The target is the antitoxin HicB: MNVRHHTYRIIWSREDGEYVGLCAEFPSLSWLHGNQAKALAGIVRVVGETVSDMEAHGEAPPEPMSAKSYSGKFQVRTPPERHKALAMQATEQGVSINRYVTDKLCA

The starting binder is a nanobody: QWQLVESGGGLVQAGGSLRLSCTASGFTSSISIMGWYRQTAGNEREWVAFILESGLTFYADSVKGRFTISRDNAKNTVYLQMNSLKPEDTAVYYCAAKDESRPSHSWGQGTPVTVSS

Structure prediction before any mutation:
């Protein structure tokens, strides 16, 4: 398993006065550093050692989200009036409902 | 509201040992990470060691083989056994802890450690 493929974030924490390295697949892990690049290196190291420990104990670590296949198709259940509003808005914008909805979800 | 209380700092000669402790109280969920940072005047805070709730430990290269971190989950207490101390280990040592509820940490007030040559 290549832990460099996991999903990392670096955020500035006003409360800590430092950068925080985070990993989406391991929400309980973090790493603080005053330098942004070192915060990233630290969280990658912590995730790597955690994955190694899990494998040594026969536990399956979370695989990187980037390695998963996504079809791009999924279902959303909405109230009928919201479905109608989205369809009308997409028409007014001159785009498909798929494109309109995708832009709203990813904005 | 989380409170972290450090103890065990002091003055020691090079080659000596100290044991720091830090107890967390006032939290509502399990503490996923406990650890230690240190800071000298005019410098950035430096990571020293972390221990996860599982017991997995992490050390800065500068302290590997000399420092040992441990925790007592029932008491929400983390310990740092510092052996073979060097003048370069002189700093204020801060306890830090976090849970999954937010990305930020809670910090102790710091305990000064001075290693004389």
């Amino acid at each position: 398993m290549n832990v460099r493929h996991h999903t990392y974030r670096i955020i500035w924490s006003r409360e800590d006065g430092e950068y925080v390295g985070l990993c989406a697949e391991f929400p309980s892990l973090s790493w603080l550093h005053g330098n942004q690049a070192k915060a990233l290196a630290g969280i990658v190291r912590v995730v790597g050692e955690t994955v190694s420990d899990m494998e040594a104990h026969g536990e399956a670590p979370p695989e990187p989200m980037s390695a998963k296949s996504y079809s791009g198709k999924f279902q959303v259940r909405t109230p009928p009036e919201r479905h109608k509003a989205l369809a009308m808005q997409a028409t007014e914008q001159g785009v498909s409902i798929n494109r309109y909805v995708t832009d709203k979800l990813c904005a | 509201q989380w409170q972290l209380v450090e103890s065990g700092g002091g003055l020691v000669q090079a080659g000596g040992s100290l044991r720091l402790s830090c107890t967390a109280s006032g939290f509502t969920s399990s503490i996923s990470i406990m650890g230690w940072y240190r800071q000298t005047a005019g410098n950035e805070r430096e990571w020293v060691a972390f221990i996860l709730e599982s017991g997995l430990t992490f050390y800065a290269d500068s302290v590997k083989g000399r420092f040992t971190i441990s925790r007592d989950n029932a008491k929400n207490t983390v310990y740092l056994q510092m052996n073979s101390l060097k003048p370069e280990d002189t700093a204020v040592y801060y306890c830090a802890a976090k849970d999954e509820s937010r990305p930020s940490h809670s910090w102790g007030q710091g305990t000064p450690v001075t290693v004389s040559s």

The site on HicB spans strands carrying Ile11, Val20, Leu22, Trp31 and Leu32, an acidic patch of Glu15, Asp16 and Glu18, a loop from Pro27 to Ser30, and a helical face bearing Val46, Glu49 and Asp53. Residues are numbered sequentially along each chain, not by an antibody scheme. All structures and binding effects described here are computed, and none has been measured.

## Variant 1: L56Y

Replacing Leu56 in the binder's CDR2 with tyrosine lowers predicted affinity. Neither the starting design nor this larger, aromatic variant can be placed reliably on HicB, so no contact explains the loss. The starting design remains the baseline.

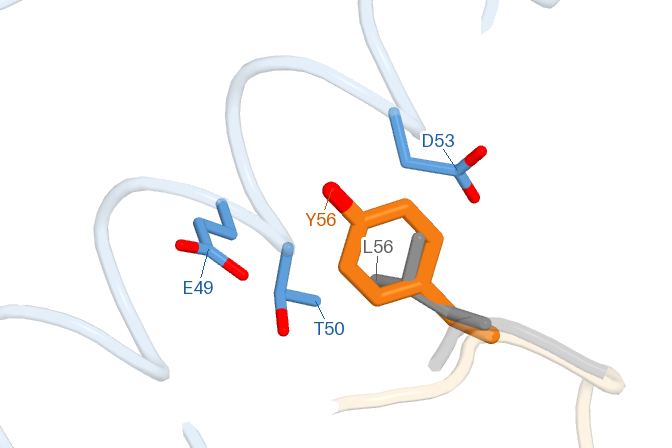
L56Y beside target Glu49, Thr50 and Asp53, with the old side chain in gray, the new one in orange and target residues in blue. Dashes in these pictures mark polar contacts in a single prediction; the discussion ignores those that don't recur across predictions.

## Variant 2: K98N

The CDR3 mutation K98N is predicted to weaken binding. It trades a long, positive side chain for a short, neutral amide, but the binding geometry is uncertain both before and after. The mutation is dropped.

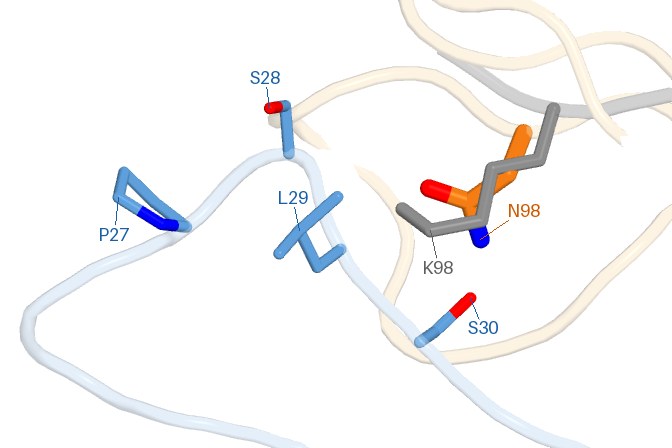
K98N with target Pro27, Ser28, Leu29 and Ser30.

## Variant 3: L56N

With asparagine in place of binder Leu56, predicted affinity falls. The small polar residue, like tyrosine, yields no dependable complex to interpret, and leucine stays.

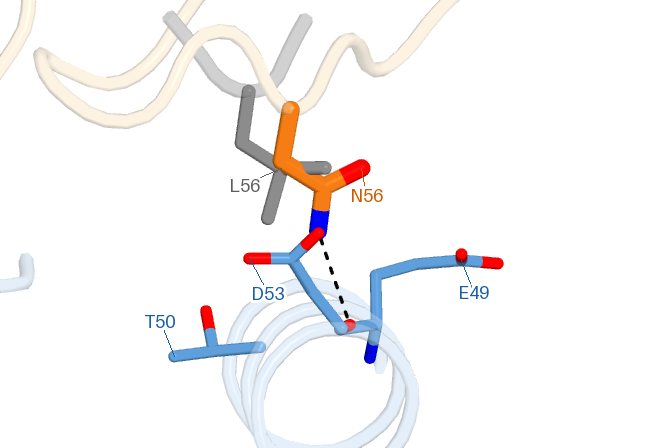
L56N near target Glu49, Thr50 and Asp53.

## Variant 4: F58L

Changing Phe58 in CDR2 to leucine weakens predicted binding. The position stays hydrophobic but loses its aromatic ring. Without a settled pose the cause is unclear, and the baseline is unchanged.

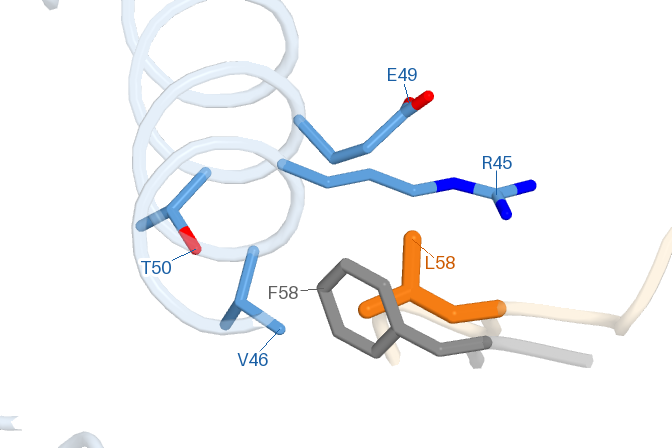
F58L with target Arg45, Val46, Glu49 and Thr50.

## Variant 5: K98R

Predicted affinity rises when binder Lys98 becomes arginine. The nanobody now adopts a well-defined pose, in which Arg98 hydrogen-bonds to the backbone of target Pro27 and rests against Ser30. Lysine is also positive, so the gain probably comes from arginine's longer reach and its flat guanidinium group, a good donor to backbone carbonyls. K98R enters the baseline.

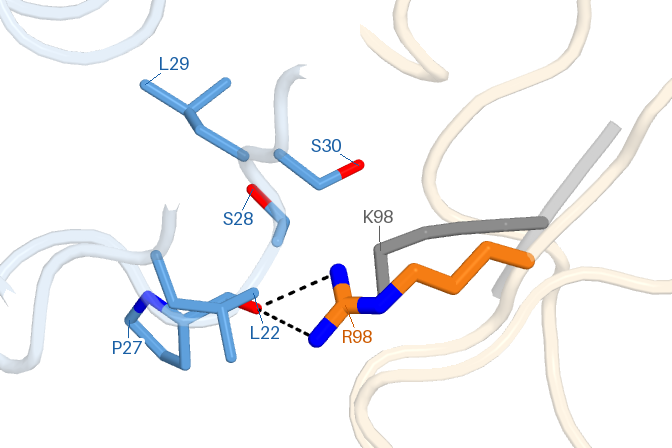
K98R with target Leu22 and the loop from Pro27 to Ser30.

## Variant 6: P103V

P103V, in CDR3, is predicted to strengthen binding. Proline touches only target Ile11, whereas valine keeps that contact and also reaches Val20 and Leu22. Its branched side chain appears to cover this hydrophobic strand surface more fully. The baseline now carries K98R and P103V.

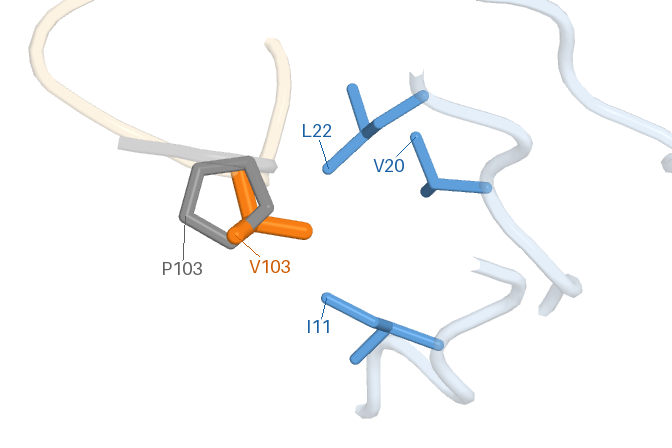
P103V with target Ile11, Val20 and Leu22.

## Variant 7: R98H

Substituting histidine for binder Arg98 sharply lowers predicted affinity. Arginine engages target Pro27 and Ser30, but with histidine the binder's position becomes uncertain. The shorter, mostly neutral ring may be unable to reach the loop backbone.

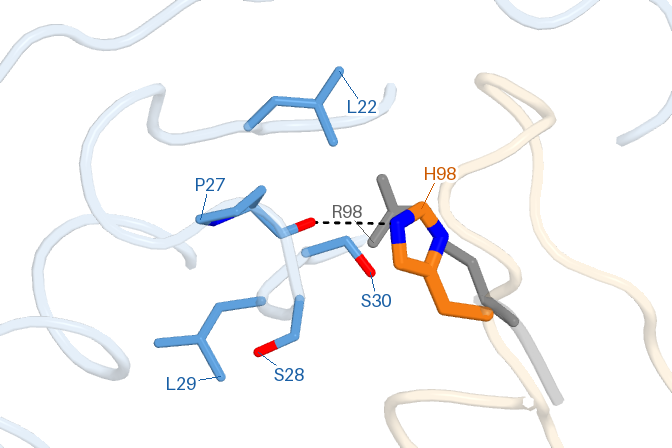
R98H beside target Leu22 and Pro27 through Ser30.

## Variant 8: R98M

R98M is predicted to weaken binding greatly. Methionine is long and flexible but cannot donate arginine's hydrogen bond to target Pro27, and no reliable pose remains. Length alone seems insufficient, so the baseline keeps Arg98.

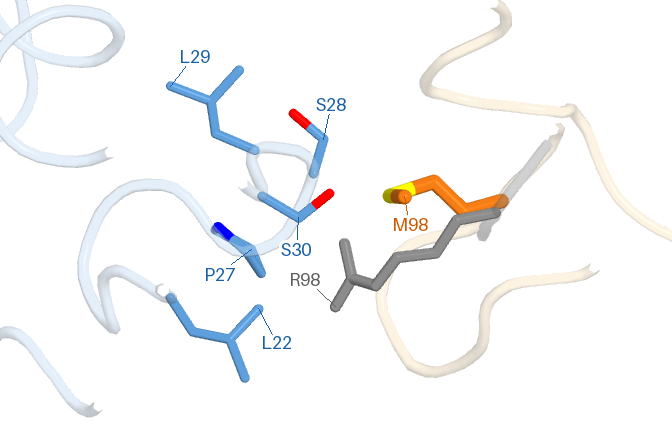
R98M, laid onto the earlier design's pose, with target Leu22 and Pro27 through Ser30.

## Variant 9: H105V

Predicted affinity falls steeply when His105 in CDR3 becomes valine. In the baseline, this residue hydrogen-bonds to target Asp16 through both backbone and side chain, bonds to Ser30, and lies against Asp16, Val20 and Leu32. Valine has no polar side-chain atoms, which may be why the variant lacks a defined pose. It is set aside.

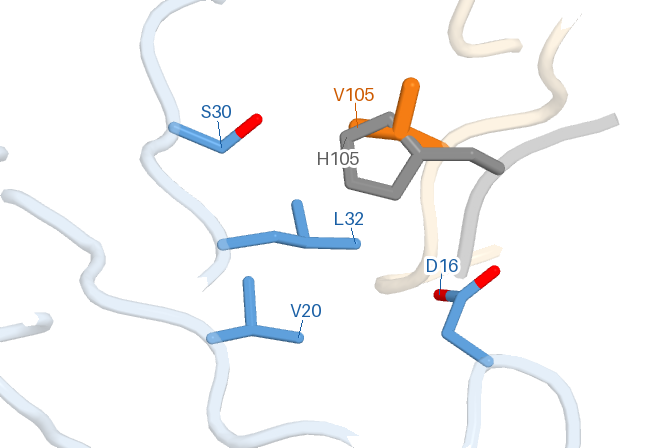
H105V with target Asp16, Val20, Ser30 and Leu32.

## Variant 10: R98N

Asparagine at binder position 98 causes a large drop in predicted affinity. Its amide can donate hydrogen bonds, but it is probably too short to replace arginine at target Pro27 and Ser30. The complex loses its definition, and Arg98 stays.

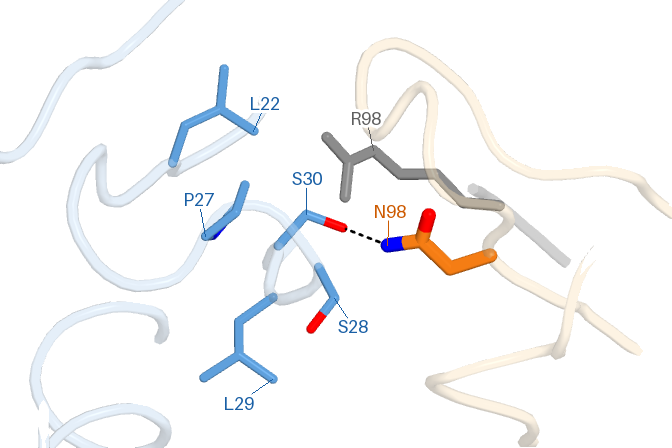
R98N near target Leu22 and the loop from Pro27 to Ser30.

## Variant 11: S104Y

The CDR3 mutation S104Y makes predicted binding much weaker. Serine sits against target Glu15 and hydrogen-bonds to it, while the tyrosine variant cannot be placed with confidence. Tyrosine also has a hydroxyl, but its bulky ring plausibly carries that group too far or crowds the loop. Serine is retained.

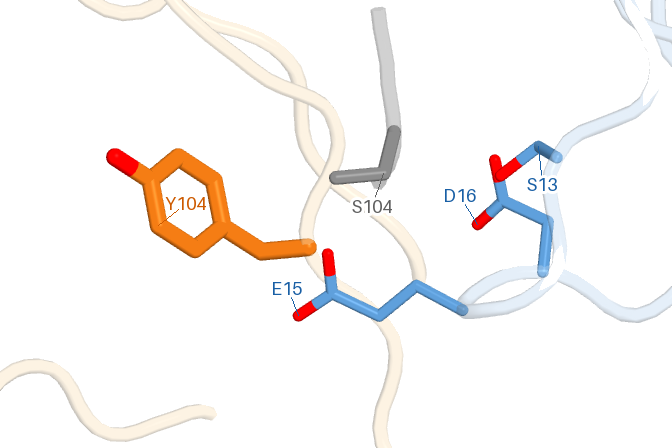
S104Y, superimposed on the earlier design's pose, with target Ser13, Glu15 and Asp16.

## Variant 12: H105K

With lysine replacing binder His105, predicted affinity falls far below the baseline. A positive charge could in principle complement target Asp16, yet histidine's contacts give way to an uncertain pose. A flexible amine seems a poor substitute for a compact polar ring.

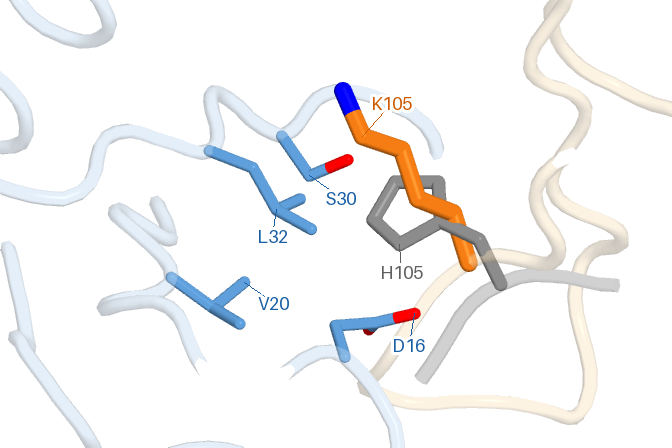
H105K beside target Asp16, Val20, Ser30 and Leu32.

## Variant 13: H105F

H105F is predicted to weaken binding severely. Phenylalanine preserves the backbone hydrogen bond to target Asp16 and the contact with Leu32, but loses the side-chain bonds to Asp16 and Ser30 and the packing against Asp16 and Val20. Elsewhere, binder Ile33 gains contact with target Leu29, while binder Arg45 loses its salt bridge to target Glu18. A ring can apparently maintain a pose without replacing histidine's polar interactions.

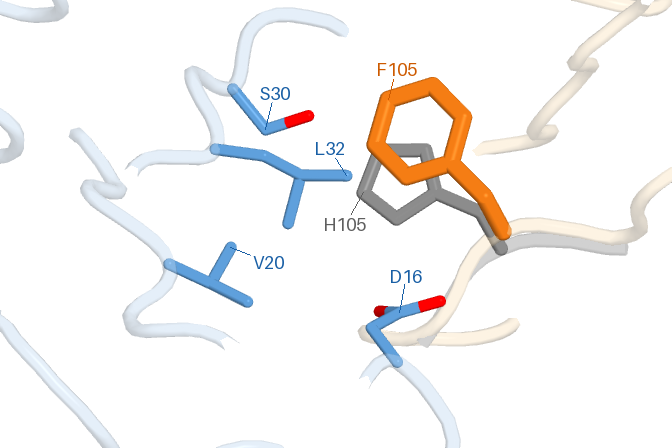
H105F among target Asp16, Val20, Ser30 and Leu32.

## Variant 14: H105A

Trimming binder His105 to alanine brings a large loss of predicted affinity. A methyl group offers neither the ring's hydrogen bonds nor its packing surface, and the pose becomes unreliable. Together with valine, lysine and phenylalanine, this suggests that shape and polarity both matter here. His105 stays.

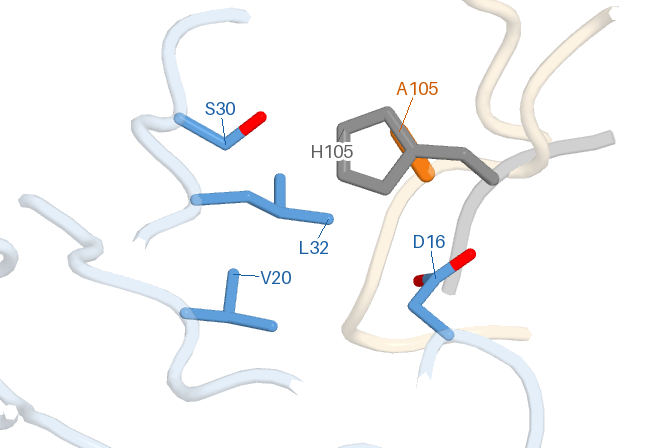
H105A with target Asp16, Val20, Ser30 and Leu32.

## Variant 15: F50V

Predicted affinity rises sharply when Phe50 in CDR2 becomes valine. Phenylalanine touches target Trp31 and Val46, and valine keeps only Trp31. However, binder Leu52 now meets target Val46, and binder Ile33 meets target Leu29 and Ser30. Removing bulk probably lets these neighbors settle closer to HicB.

Binder His105 gives up its contact with target Val20 and its hydrogen bond to Ser30, which suggests that its bonding to Asp16 matters more. F50V joins the baseline.

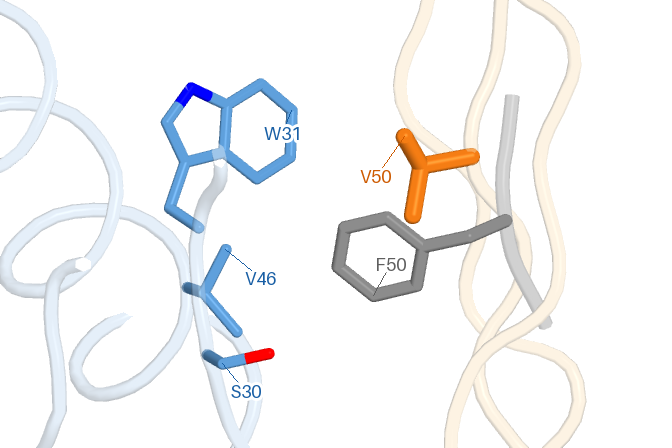
F50V with target Ser30, Trp31 and Val46.

## Variant 16: L56R

Arginine in place of binder Leu56 is predicted to weaken binding. Leucine lies against target Glu49 and Asp53. Arginine keeps the packing against Glu49 and forms salt bridges with both, while binder His105 regains contact with target Val20. These contacts do not explain the loss, although the cost of desolvating charges and ordering a flexible side chain may outweigh the ion pairs. Leucine is kept.

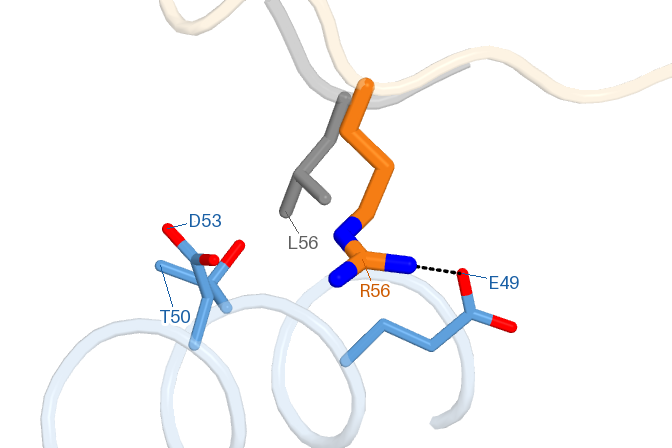
L56R beside target Glu49, Thr50 and Asp53.

## The resulting design

The best design is variant 15, which combines F50V, K98R and P103V and is predicted to bind far more strongly than the start, with a confidently modelled interface.

Its sequence is: QWQLVESGGGLVQAGGSLRLSCTASGFTSSISIMGWYRQTAGNEREWVAVILESGLTFYADSVKGRFTISRDNAKNTVYLQMNSLKPEDTAVYYCAARDESRVSHSWGQGTPVTVSS

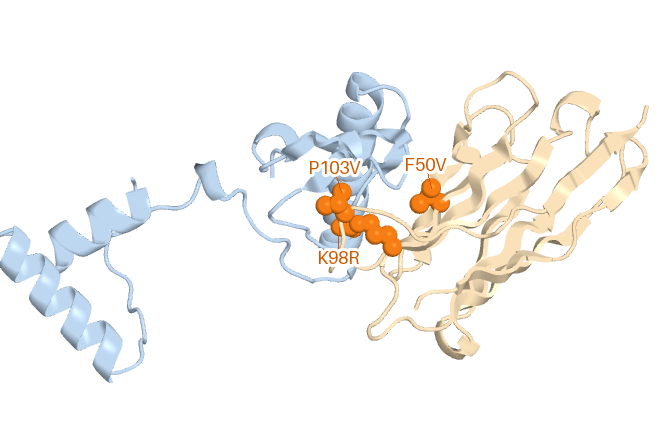
The final complex, with HicB in pale blue, the nanobody in pale orange and the side chains changed by F50V, K98R and P103V as orange spheres.

The predictions favor a binder whose CDR3 matches both the polar loops and the hydrophobic strands of HicB. Position 98 suits arginine, a long hydrogen-bond donor that reaches the target loop and, in the final model, bonds to Ser30. Position 103 suits a branched hydrophobe against target Ile11, Val20 and Leu22. A small hydroxyl side chain at 104 and histidine at 105 engage target Glu15 and Asp16, supported by salt bridges from binder Arg102 to Glu15 and binder Arg45 to Glu18.

In CDR2, the predictions favor a compact valine at 50 against target Trp31, with binder Leu52, Leu56 and Phe58 lying along the target helix. They disfavor bulky aromatics at 50 and 104, and replacements at 98 or 105 that keep only part of the favored residue's chemistry. They also caution against adding positive charge simply because an acidic target residue is near, since doing so at either 56 or 105 lowers predicted affinity.